Student: The target is an Fe/B12 periplasmic-binding domain-containing protein from Holophagaceae: MQIARTGSREISITGNIKTTDDYLAIRRMAQDLVEEGVTAITFLIDASLSMPSSVIGYFVKLVKRDKIALRMVIEDPRLLELLEELGLKDAFGAVGKTA

The starting nanobody, numbered sequentially like the target, is: QVQLQESGGGLVQAGGSLRLSCAASGSTFSFNDMDWDRQAPGKQRELVATIASDGDTFYADSVKGRFTISRDNAKNTVYLQMNSLKPEDTAVYYCNAFTFSRSSGILDYWGQGTQVTVSS

Predicted starting complex, target first:
């Protein structure tokens, strides 16, 4: 997985989100934005097919505890489908990307 | 529904150890992250440790190497082993869990808390 800050409230993720190191990288970058005082974060998720439960749990905490308005632009329809099946599509502001 | 009950708090000398337990109960329980949070008087509640459904763990920097979170799925119980306790660890410790589903979205559950007091 590669991760980069691409705007004042925007984070780009490329590759599959799979490992504990991926979780830690996502958490670190998002917490930097939270500490800067943002109230909304957009994630651009380019290629990931799925998401580990640790990453899902962190995003839930951002929404419920830090009151961050999430938006996720998701390239792969399988990840979007996973979030919809878990009931998290609306909570995470997850949308698909038109090819 | 998930109901959470903490136990194992108390008074302990600095350098001592305590083990907190959080028993989860309910008729249906989806796996989700289980957390320990703490709140000292006049402070904001802070995340201490989390254990994900797949077993991954996370610790606040202030407790790394001293605290260990674990779970026993057969007992629906999460533990916090607290070693090398310091007076700054004095707080009410809360167990937290999330569930999520299509019909309910995200549901957030907290226990009542257990007091930990570390004397110098």
């Amino acid at each position: 997985m590669q991760i980069a800050r691409t705007g004042s409230r925007e984070i780009s993720i490329t590759g599959n989100i799979k490992t504990t190191d991926d979780y830690l990288a996502i958490r670190r970058m998002a917490q930097d934005l939270v500490e800067e005082g943002v109230t909304a974060i957009t994630f651009l998720i380019d290629a990931s097919l799925s998401m580990p439960s640790s990453v899902i749990g962190y995003f839930v905490k951002l929404v419920k505890r830090d009151k961050i308005a999430l938006r996720m632009v998701i390239e792969d329809p399988r990840l979007l489908e996973l979030l919809e099946e878990l009931g998290l599509k609306d909570a995470f502001g997850a949308v698909g990307k038109t090819a | 529904q998930v109901q959470l009950q903490e136990s194992g708090g108390g008074l302990v000398q600095a350098g001592g150890s305590l083990r907190l337990s959080c028993a989860a109960s309910g008729s249906t329980f989806s796996f989700n992250d289980m957390d320990w949070d703490r709140q000292a008087p006049g402070k904001q509640r802070e995340l201490v440790a989390t254990i994900a459904s797949d077993g991954d763990t996370f610790y606040a920097d202030s407790v790394k190497g001293r605290f260990t979170i674990s779970r026993d799925n057969a007992k629906n119980t999460v533990y916090l082993q607290m070693n090398s306790l310091k007076p700054e660890d004095t707080a009410v410790y809360y167990c937290n869990a999330f569930t999520f589903s299509r019909s309910s979205g995200i549901l957030d559950y907290w226990g009542q808390g257990t007091q930990v007091t570390v004397s110098s």

All structures and binding changes here are computed predictions, not observations.

What does D54S/F58M/I106D do to the binder?

Tutor: This mutant scores far below the starting design, which remains the baseline. Originally, binder Phe58 rests on target Leu24 and Arg27, Ile106 meets target Val60, Lys64, Leu88 and Ala91, and Asp54 only grazes the surface. The mutant has no reliable pose, but a charge at 106 plausibly suits that largely nonpolar patch poorly.

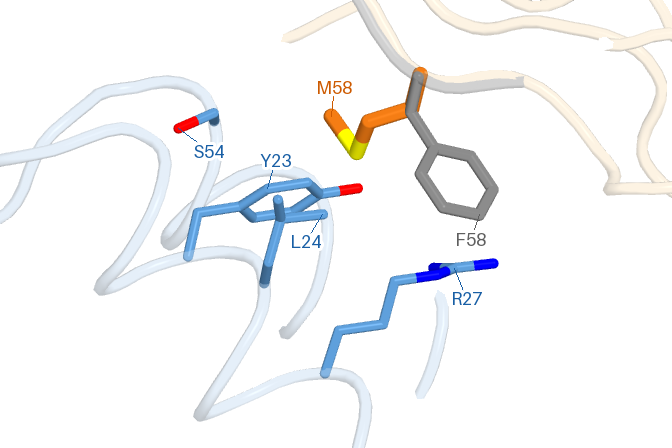
F58M overlaid on the earlier pose near target Leu24 and Arg27, with the old side chain gray, the new orange and target residues blue. Dashes in these pictures mark polar contacts in a single prediction; some don't hold up in repeat predictions, and the text doesn't count them.

Student: What about S53I/D56S/F100W?

Tutor: It is predicted to bind better and becomes the baseline. Binder positions 53 and 56 give up hydrogen bonds to target Ser53 and Thr20. In CDR3, Trp100 keeps phenylalanine's contacts with target Ile56, Val60 and Leu88, trading Leu86 for Gly57. The broader ring may cover this helical surface better, though its contribution isn't isolated.

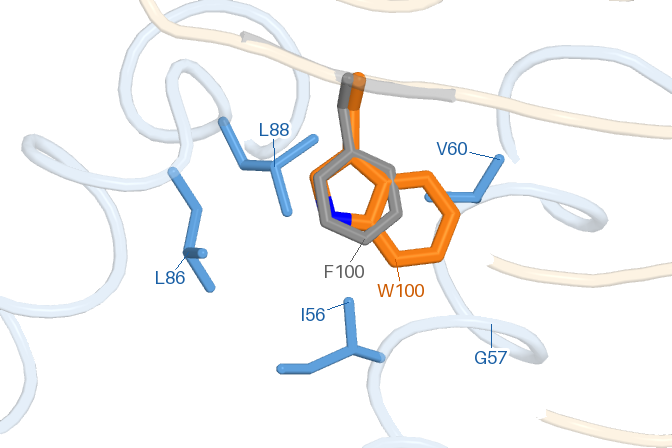
F100W beside target Ile56, Gly57, Val60 and Leu88.

Student: And D33R/D54N/D108S?

Tutor: The calculation strongly disfavors it and yields no dependable pose. In the baseline, binder Asp33 forms a salt bridge with target Lys61, Asp54 hydrogen-bonds to target Ser53, and Asp108 brushes target Lys64. Arginine at 33, in CDR1, probably turns attraction into repulsion.

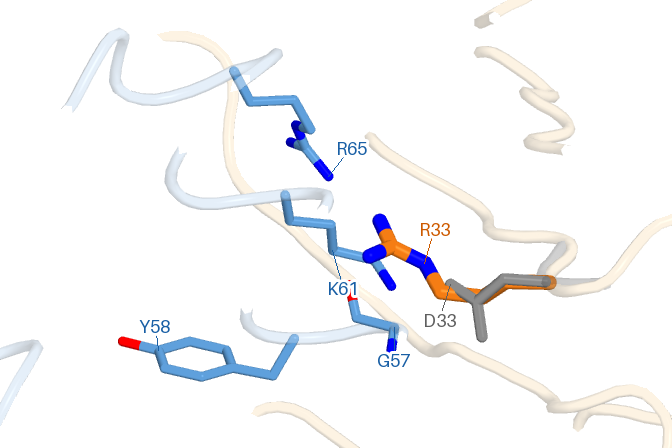
D33R overlaid on the earlier pose near target Lys61 and Arg65.

Student: How does D35Y/D108R fare?

Tutor: It is far inferior by the score, and its placement is uncertain. Binder Asp35 had paired with target Lys61 and Arg65. Tyrosine replaces that charge with bulk, while arginine at 108 may repel target Lys64.

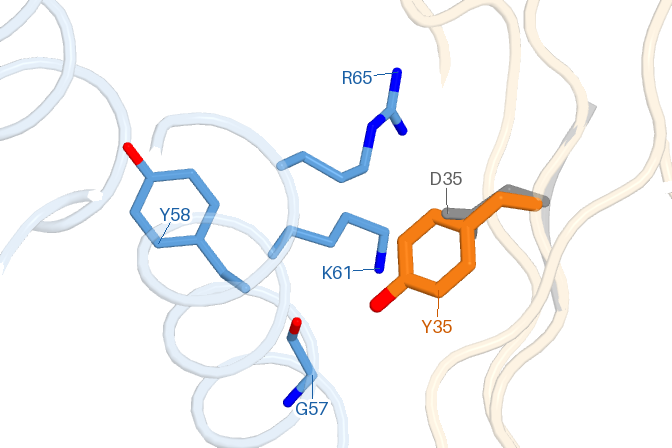
D35Y on the earlier pose, beside target Lys61 and Arg65.

Student: What happens with W100F/R102Y/I106L?

Tutor: Predicted binding is much worse. The pose shifts, with binder Phe100 losing target Val60 and Leu88, and Leu106 retaining only target Val60. Binder Tyr102, replacing a loosely engaged arginine, reaches target Ile56, Leu82, Leu86 and the Met51 backbone, but these gains apparently don't compensate.

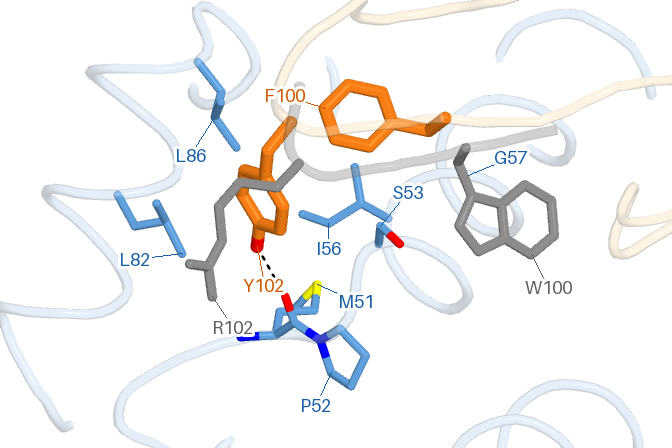
W100F/R102Y near target Met51, Ile56 and Leu86, with the old binder overlaid on the new pose.

Student: And S56D/T99S/W100F?

Tutor: It scores far below the baseline. Binder Asp56 gains a salt bridge to target Arg27, and position 99 has no stable contact either way. Again the binder shifts, with position 100 leaving target Gly57 and Val60, and Phe98 leaving target Lys64. Tryptophan may help hold the orientation.

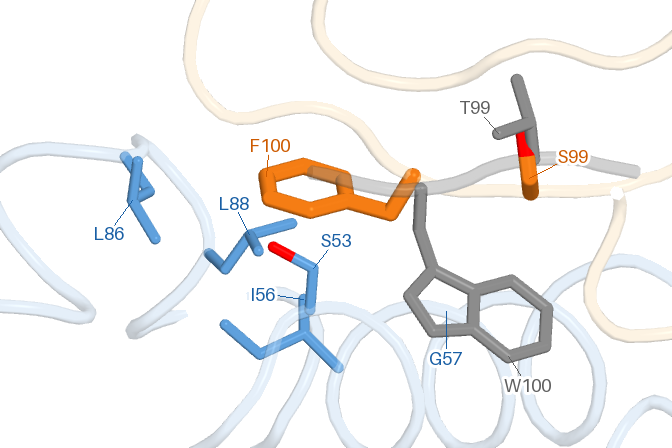
W100F/T99S near target Ser53, Ile56 and Leu86, with the old binder on the new pose.

Student: What does F58K/W100F/R102Y give?

Tutor: It is disfavored by the calculation. Binder position 58 exchanges target Tyr23 and Arg27 for Gln31 and a salt bridge with Glu35. Binder Tyr102 hydrogen-bonds to the target's Met51 backbone, but the pose moves and position 100 again loses target Val60. New contacts need not add up to a better interface.

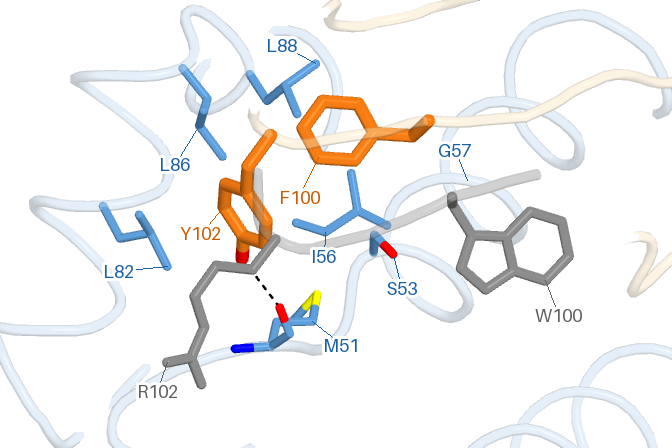
W100F/R102Y near target Met51, Ile56 and Leu82, with the old binder on the new pose.

Student: How about S101H/G105V?

Tutor: That is computed to be very unfavorable, with no trustworthy pose. Binder Ser101 and Gly105 both skim the target around Gly87. Larger side chains might crowd this spot or distort CDR3, but such light contacts don't settle the cause.

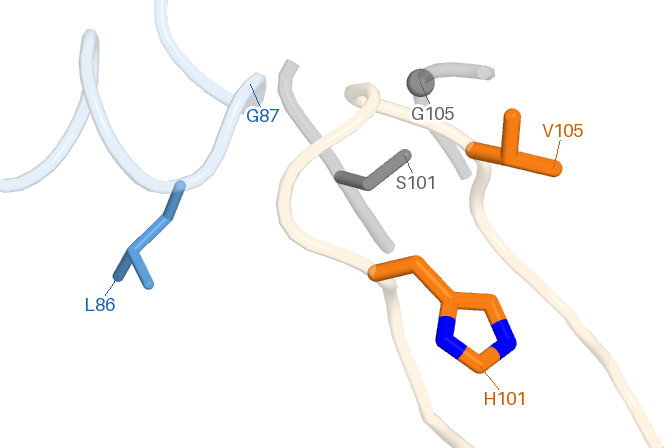
S101H/G105V beside target Leu86 and Gly87.

Student: And F58D/W100I?

Tutor: It is predicted to bind worse. Binder Asp58 gains a hydrogen bond to target Tyr23 and a salt bridge to Arg27, although the binder's own Lys64 comes near that arginine. Binder Ile100 retains only target Leu88, and Phe98 loses target Lys61, Lys64 and Arg65. The lost packing probably outweighs the polar gains.

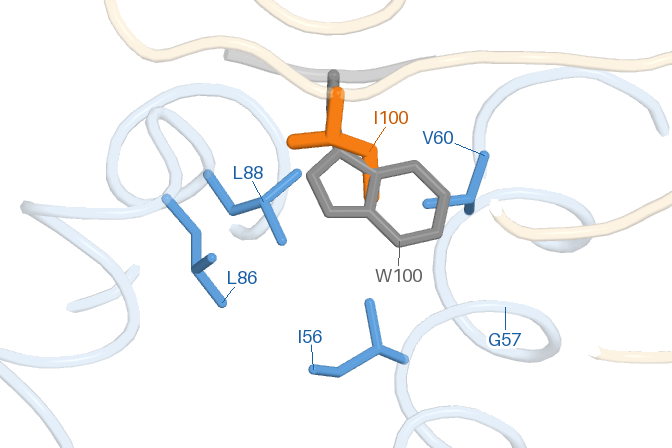
W100I among target Ile56, Val60 and Leu88.

Student: What of D33S/D54F/W100V?

Tutor: By the score it is far inferior, and no clear pose emerges. It removes the acid pairing with target Lys61, the hydrogen-bond partner of target Ser53, and the ring covering target Ile56 and Val60. Any of these could matter.

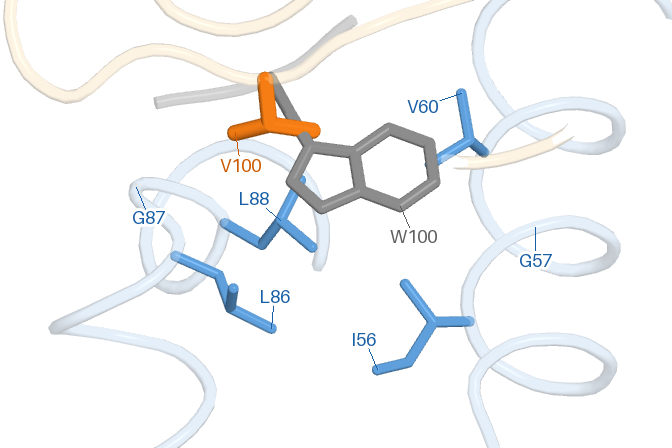
W100V among target Ile56, Val60 and Leu88.

Student: And D54N/S101N/R102S?

Tutor: This mutant falls far below the baseline in score and can't be placed reliably. Binder Asp54 had bonded to target Ser53, while Ser101 and Arg102 lay lightly against target Leu86 and Gly87. Asparagine can still hydrogen-bond, so the contacts don't readily explain so large a drop.

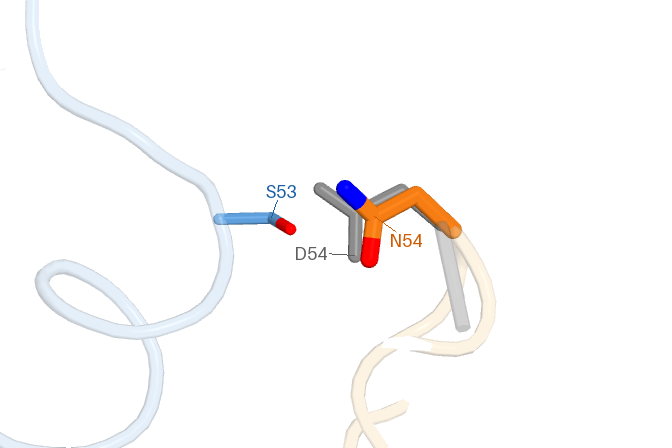
D54N overlaid on the earlier pose beside target Ser53.

Student: How does F58I/F98Y/W100I do?

Tutor: It is strongly disfavored by the calculation. Binder Ile58 loses target Arg27, Tyr98 loses target Lys61 and Arg65, and Ile100 reaches only target Gly87 and Leu88. Binder Asn96 and Asp108 pick up target Lys64, but isoleucine again seems a poor substitute for the broad ring at 100.

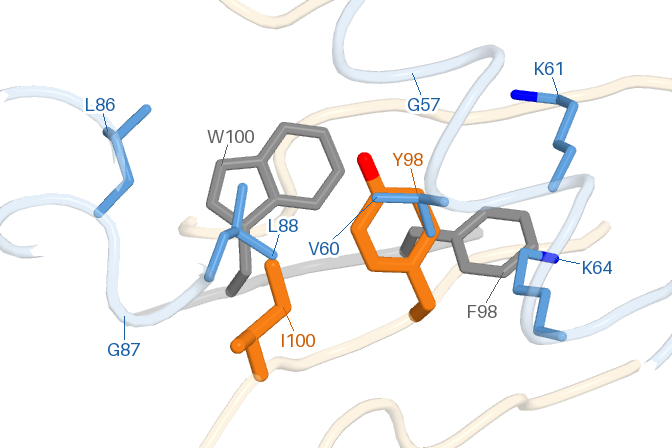
W100I/F98Y near target Val60, Lys64 and Leu88.

Student: What about A52Q/F98Y/I106Q?

Tutor: It is predicted to bind much worse, with no settled pose. Binder Ala52 sat against target Ser54, where glutamine may not fit. Glutamine at 106 would bring a polar amide to target Val60 and Leu88. The role of Tyr98 can't be separated from these.

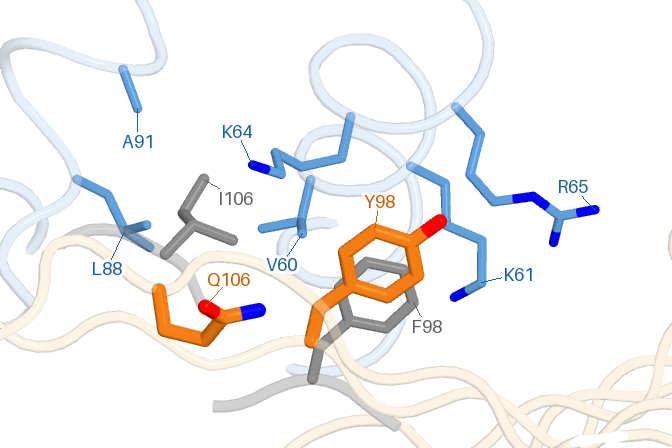
F98Y/I106Q on the earlier pose near target Val60, Lys64 and Leu88.

Student: And D35K/S56K/D108S?

Tutor: It is computed to be highly unfavorable, and its geometry is unresolved. Binder Ser56 and Asp108 had only marginal contacts, whereas Asp35 paired with target Lys61 and Arg65. Lysine there would likely be repelled by both.

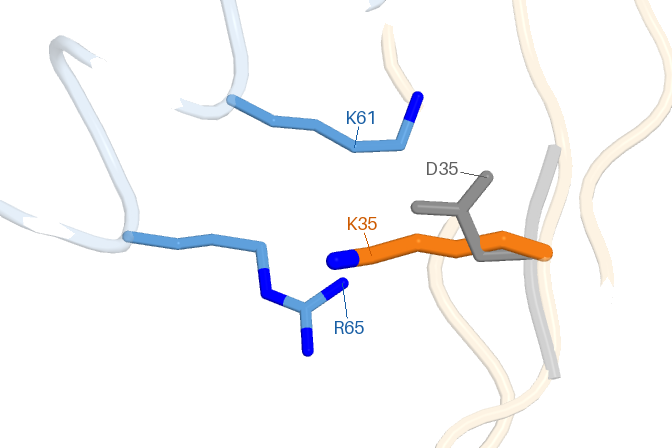
D35K overlaid on the earlier pose near target Lys61 and Arg65.

Student: What does D54K/S101N do?

Tutor: It scores far below the baseline, again without a credible pose. Lysine can't accept the hydrogen bond that binder Asp54 took from target Ser53, and asparagine at 101 may crowd target Leu86 and Gly87.

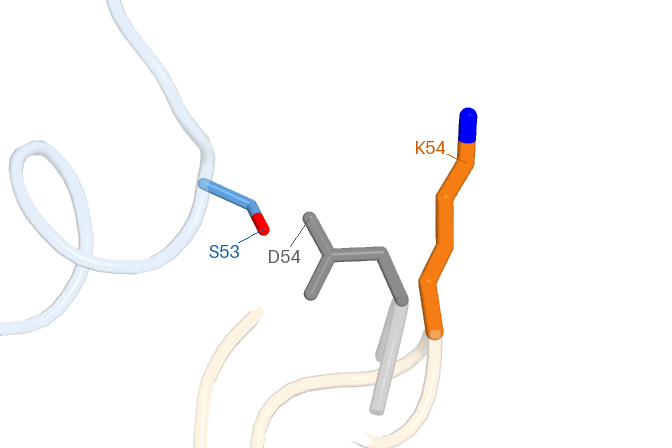
D54K on the earlier pose beside target Ser53.

Student: And F98Y/I106L?

Tutor: The calculation favors it, so it becomes the baseline. Binder Leu106 keeps target Val60, Lys64 and Leu88 and adds Ala91. Binder Tyr98 lies on target Val60, Lys61 and Lys64, and Asp108 settles against that last lysine, although binder positions 35 and 98 lose target Arg65. A closer nonpolar fit may explain the gain. Both mutations appeared earlier in low-scoring mutants, so their companions seem to matter.

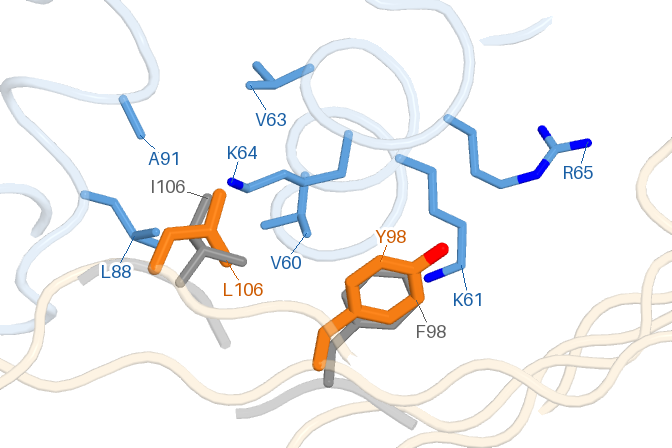
F98Y/I106L beside target Val60, Lys64, Leu88 and Ala91.

Student: How about T50W/F58K/W100M?

Tutor: It is far inferior by the score and has no convincing pose. Binder Thr50 hydrogen-bonded to target Lys61, where tryptophan may be too bulky. Lysine at 58 would face target Arg27, and methionine at 100 removes the ring from the nonpolar patch.

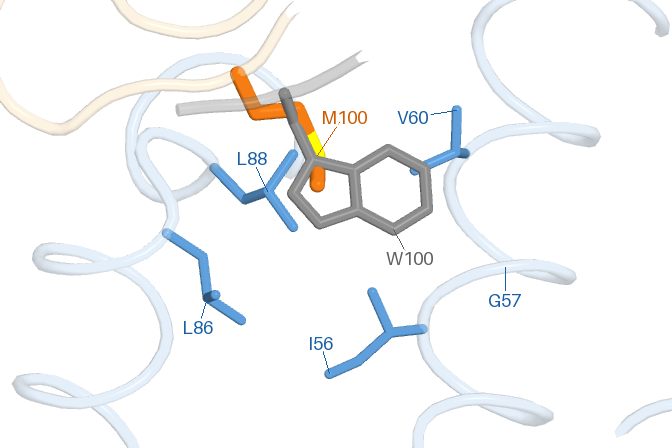
W100M among target Ile56, Val60, Leu86 and Leu88.

Student: What happens with D35G/F58D/S104R?

Tutor: It scores above the baseline and replaces it. Where phenylalanine only packed, binder Asp58 hydrogen-bonds to target Tyr23 and forms a salt bridge with Arg27. Binder Gly35 gives up its salt bridge to target Lys61, Thr50 loses its hydrogen bond there, and position 104 has no lasting contact before or after. Asp58, this time alongside Trp100, is a plausible but unisolated source of the gain.

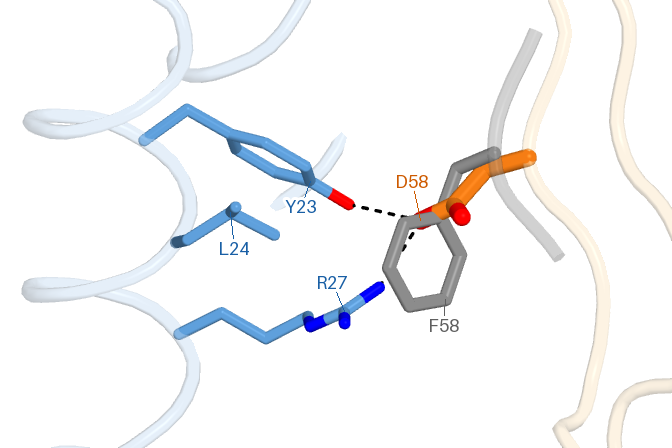
F58D beside target Tyr23, Leu24 and Arg27.

Student: And D54S/D58S/L106T?

Tutor: It is predicted to bind far worse, with no reliable placement. Serine at 58 forfeits the charge pairing with target Arg27, and threonine at 106 offers less nonpolar surface to target Val60, Leu88 and Ala91. Binder Asp54 only grazed target Ser53 in this baseline, so its part is unclear.

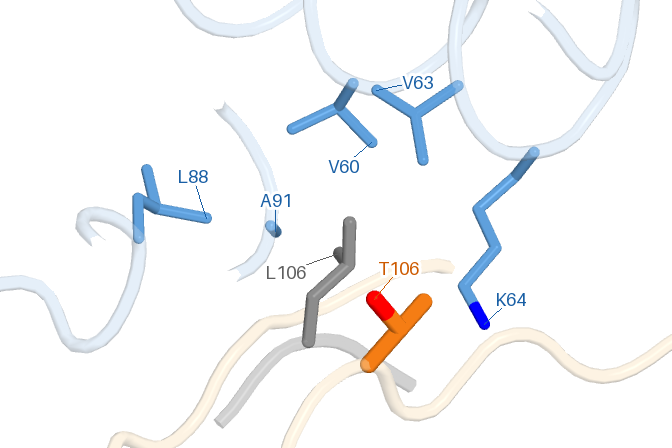
L106T on the earlier pose near target Val60, Leu88 and Ala91.

Student: Which design is best overall?

Tutor: The one carrying D35G/S53I/D56S/F58D/F98Y/F100W/S104R/I106L, which is predicted to bind far better than the start and has a confidently modelled interface: QVQLQESGGGLVQAGGSLRLSCAASGSTFSFNDMGWDRQAPGKQRELVATIAIDGSTDYADSVKGRFTISRDNAKNTVYLQMNSLKPEDTAVYYCNAYTWSRSRGLLDYWGQGTQVTVSS

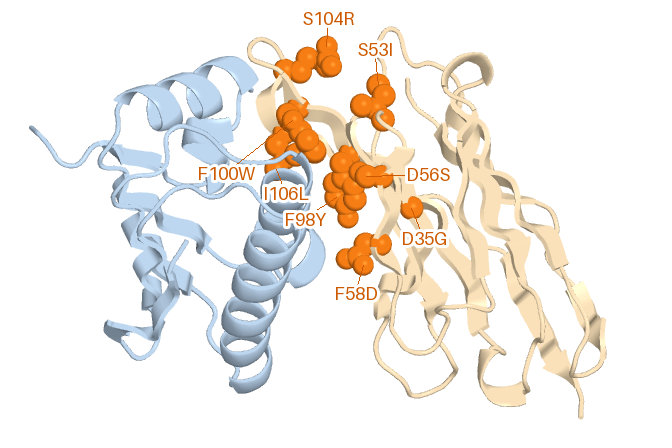
The final complex, with the target pale blue, the binder pale orange and side chains that differ from the start as orange spheres.

Student: So what does this target want from a binder?

Tutor: The predictions favor a nonpolar CDR3 core with charged partners around it. Binder Trp100 covers target Ile56, Val60, Leu86 and Leu88, while an aromatic residue at 98 and leucine at 106 extend the packing to target Lys64. On the binder framework, Leu47 and Trp110 rest against target Arg65.

They also favor acids facing the target's basic residues: binder Asp33, Asp37, Asp58 and Asp108 pair with target Lys61, Arg65, Arg27 and Lys64, respectively. At the edge, binder Arg102 pairs with target Glu85, and Ser101 makes a backbone hydrogen bond to target Leu86.

The calculation disfavors mutants with smaller residues at binder position 100, polar ones at 106, positive charge at 33, 35 or 58, added bulk at 50, 52, 101 or 105, or any tested replacement of Asp54. Since the mutations always came in groups, each of these preferences is an inference.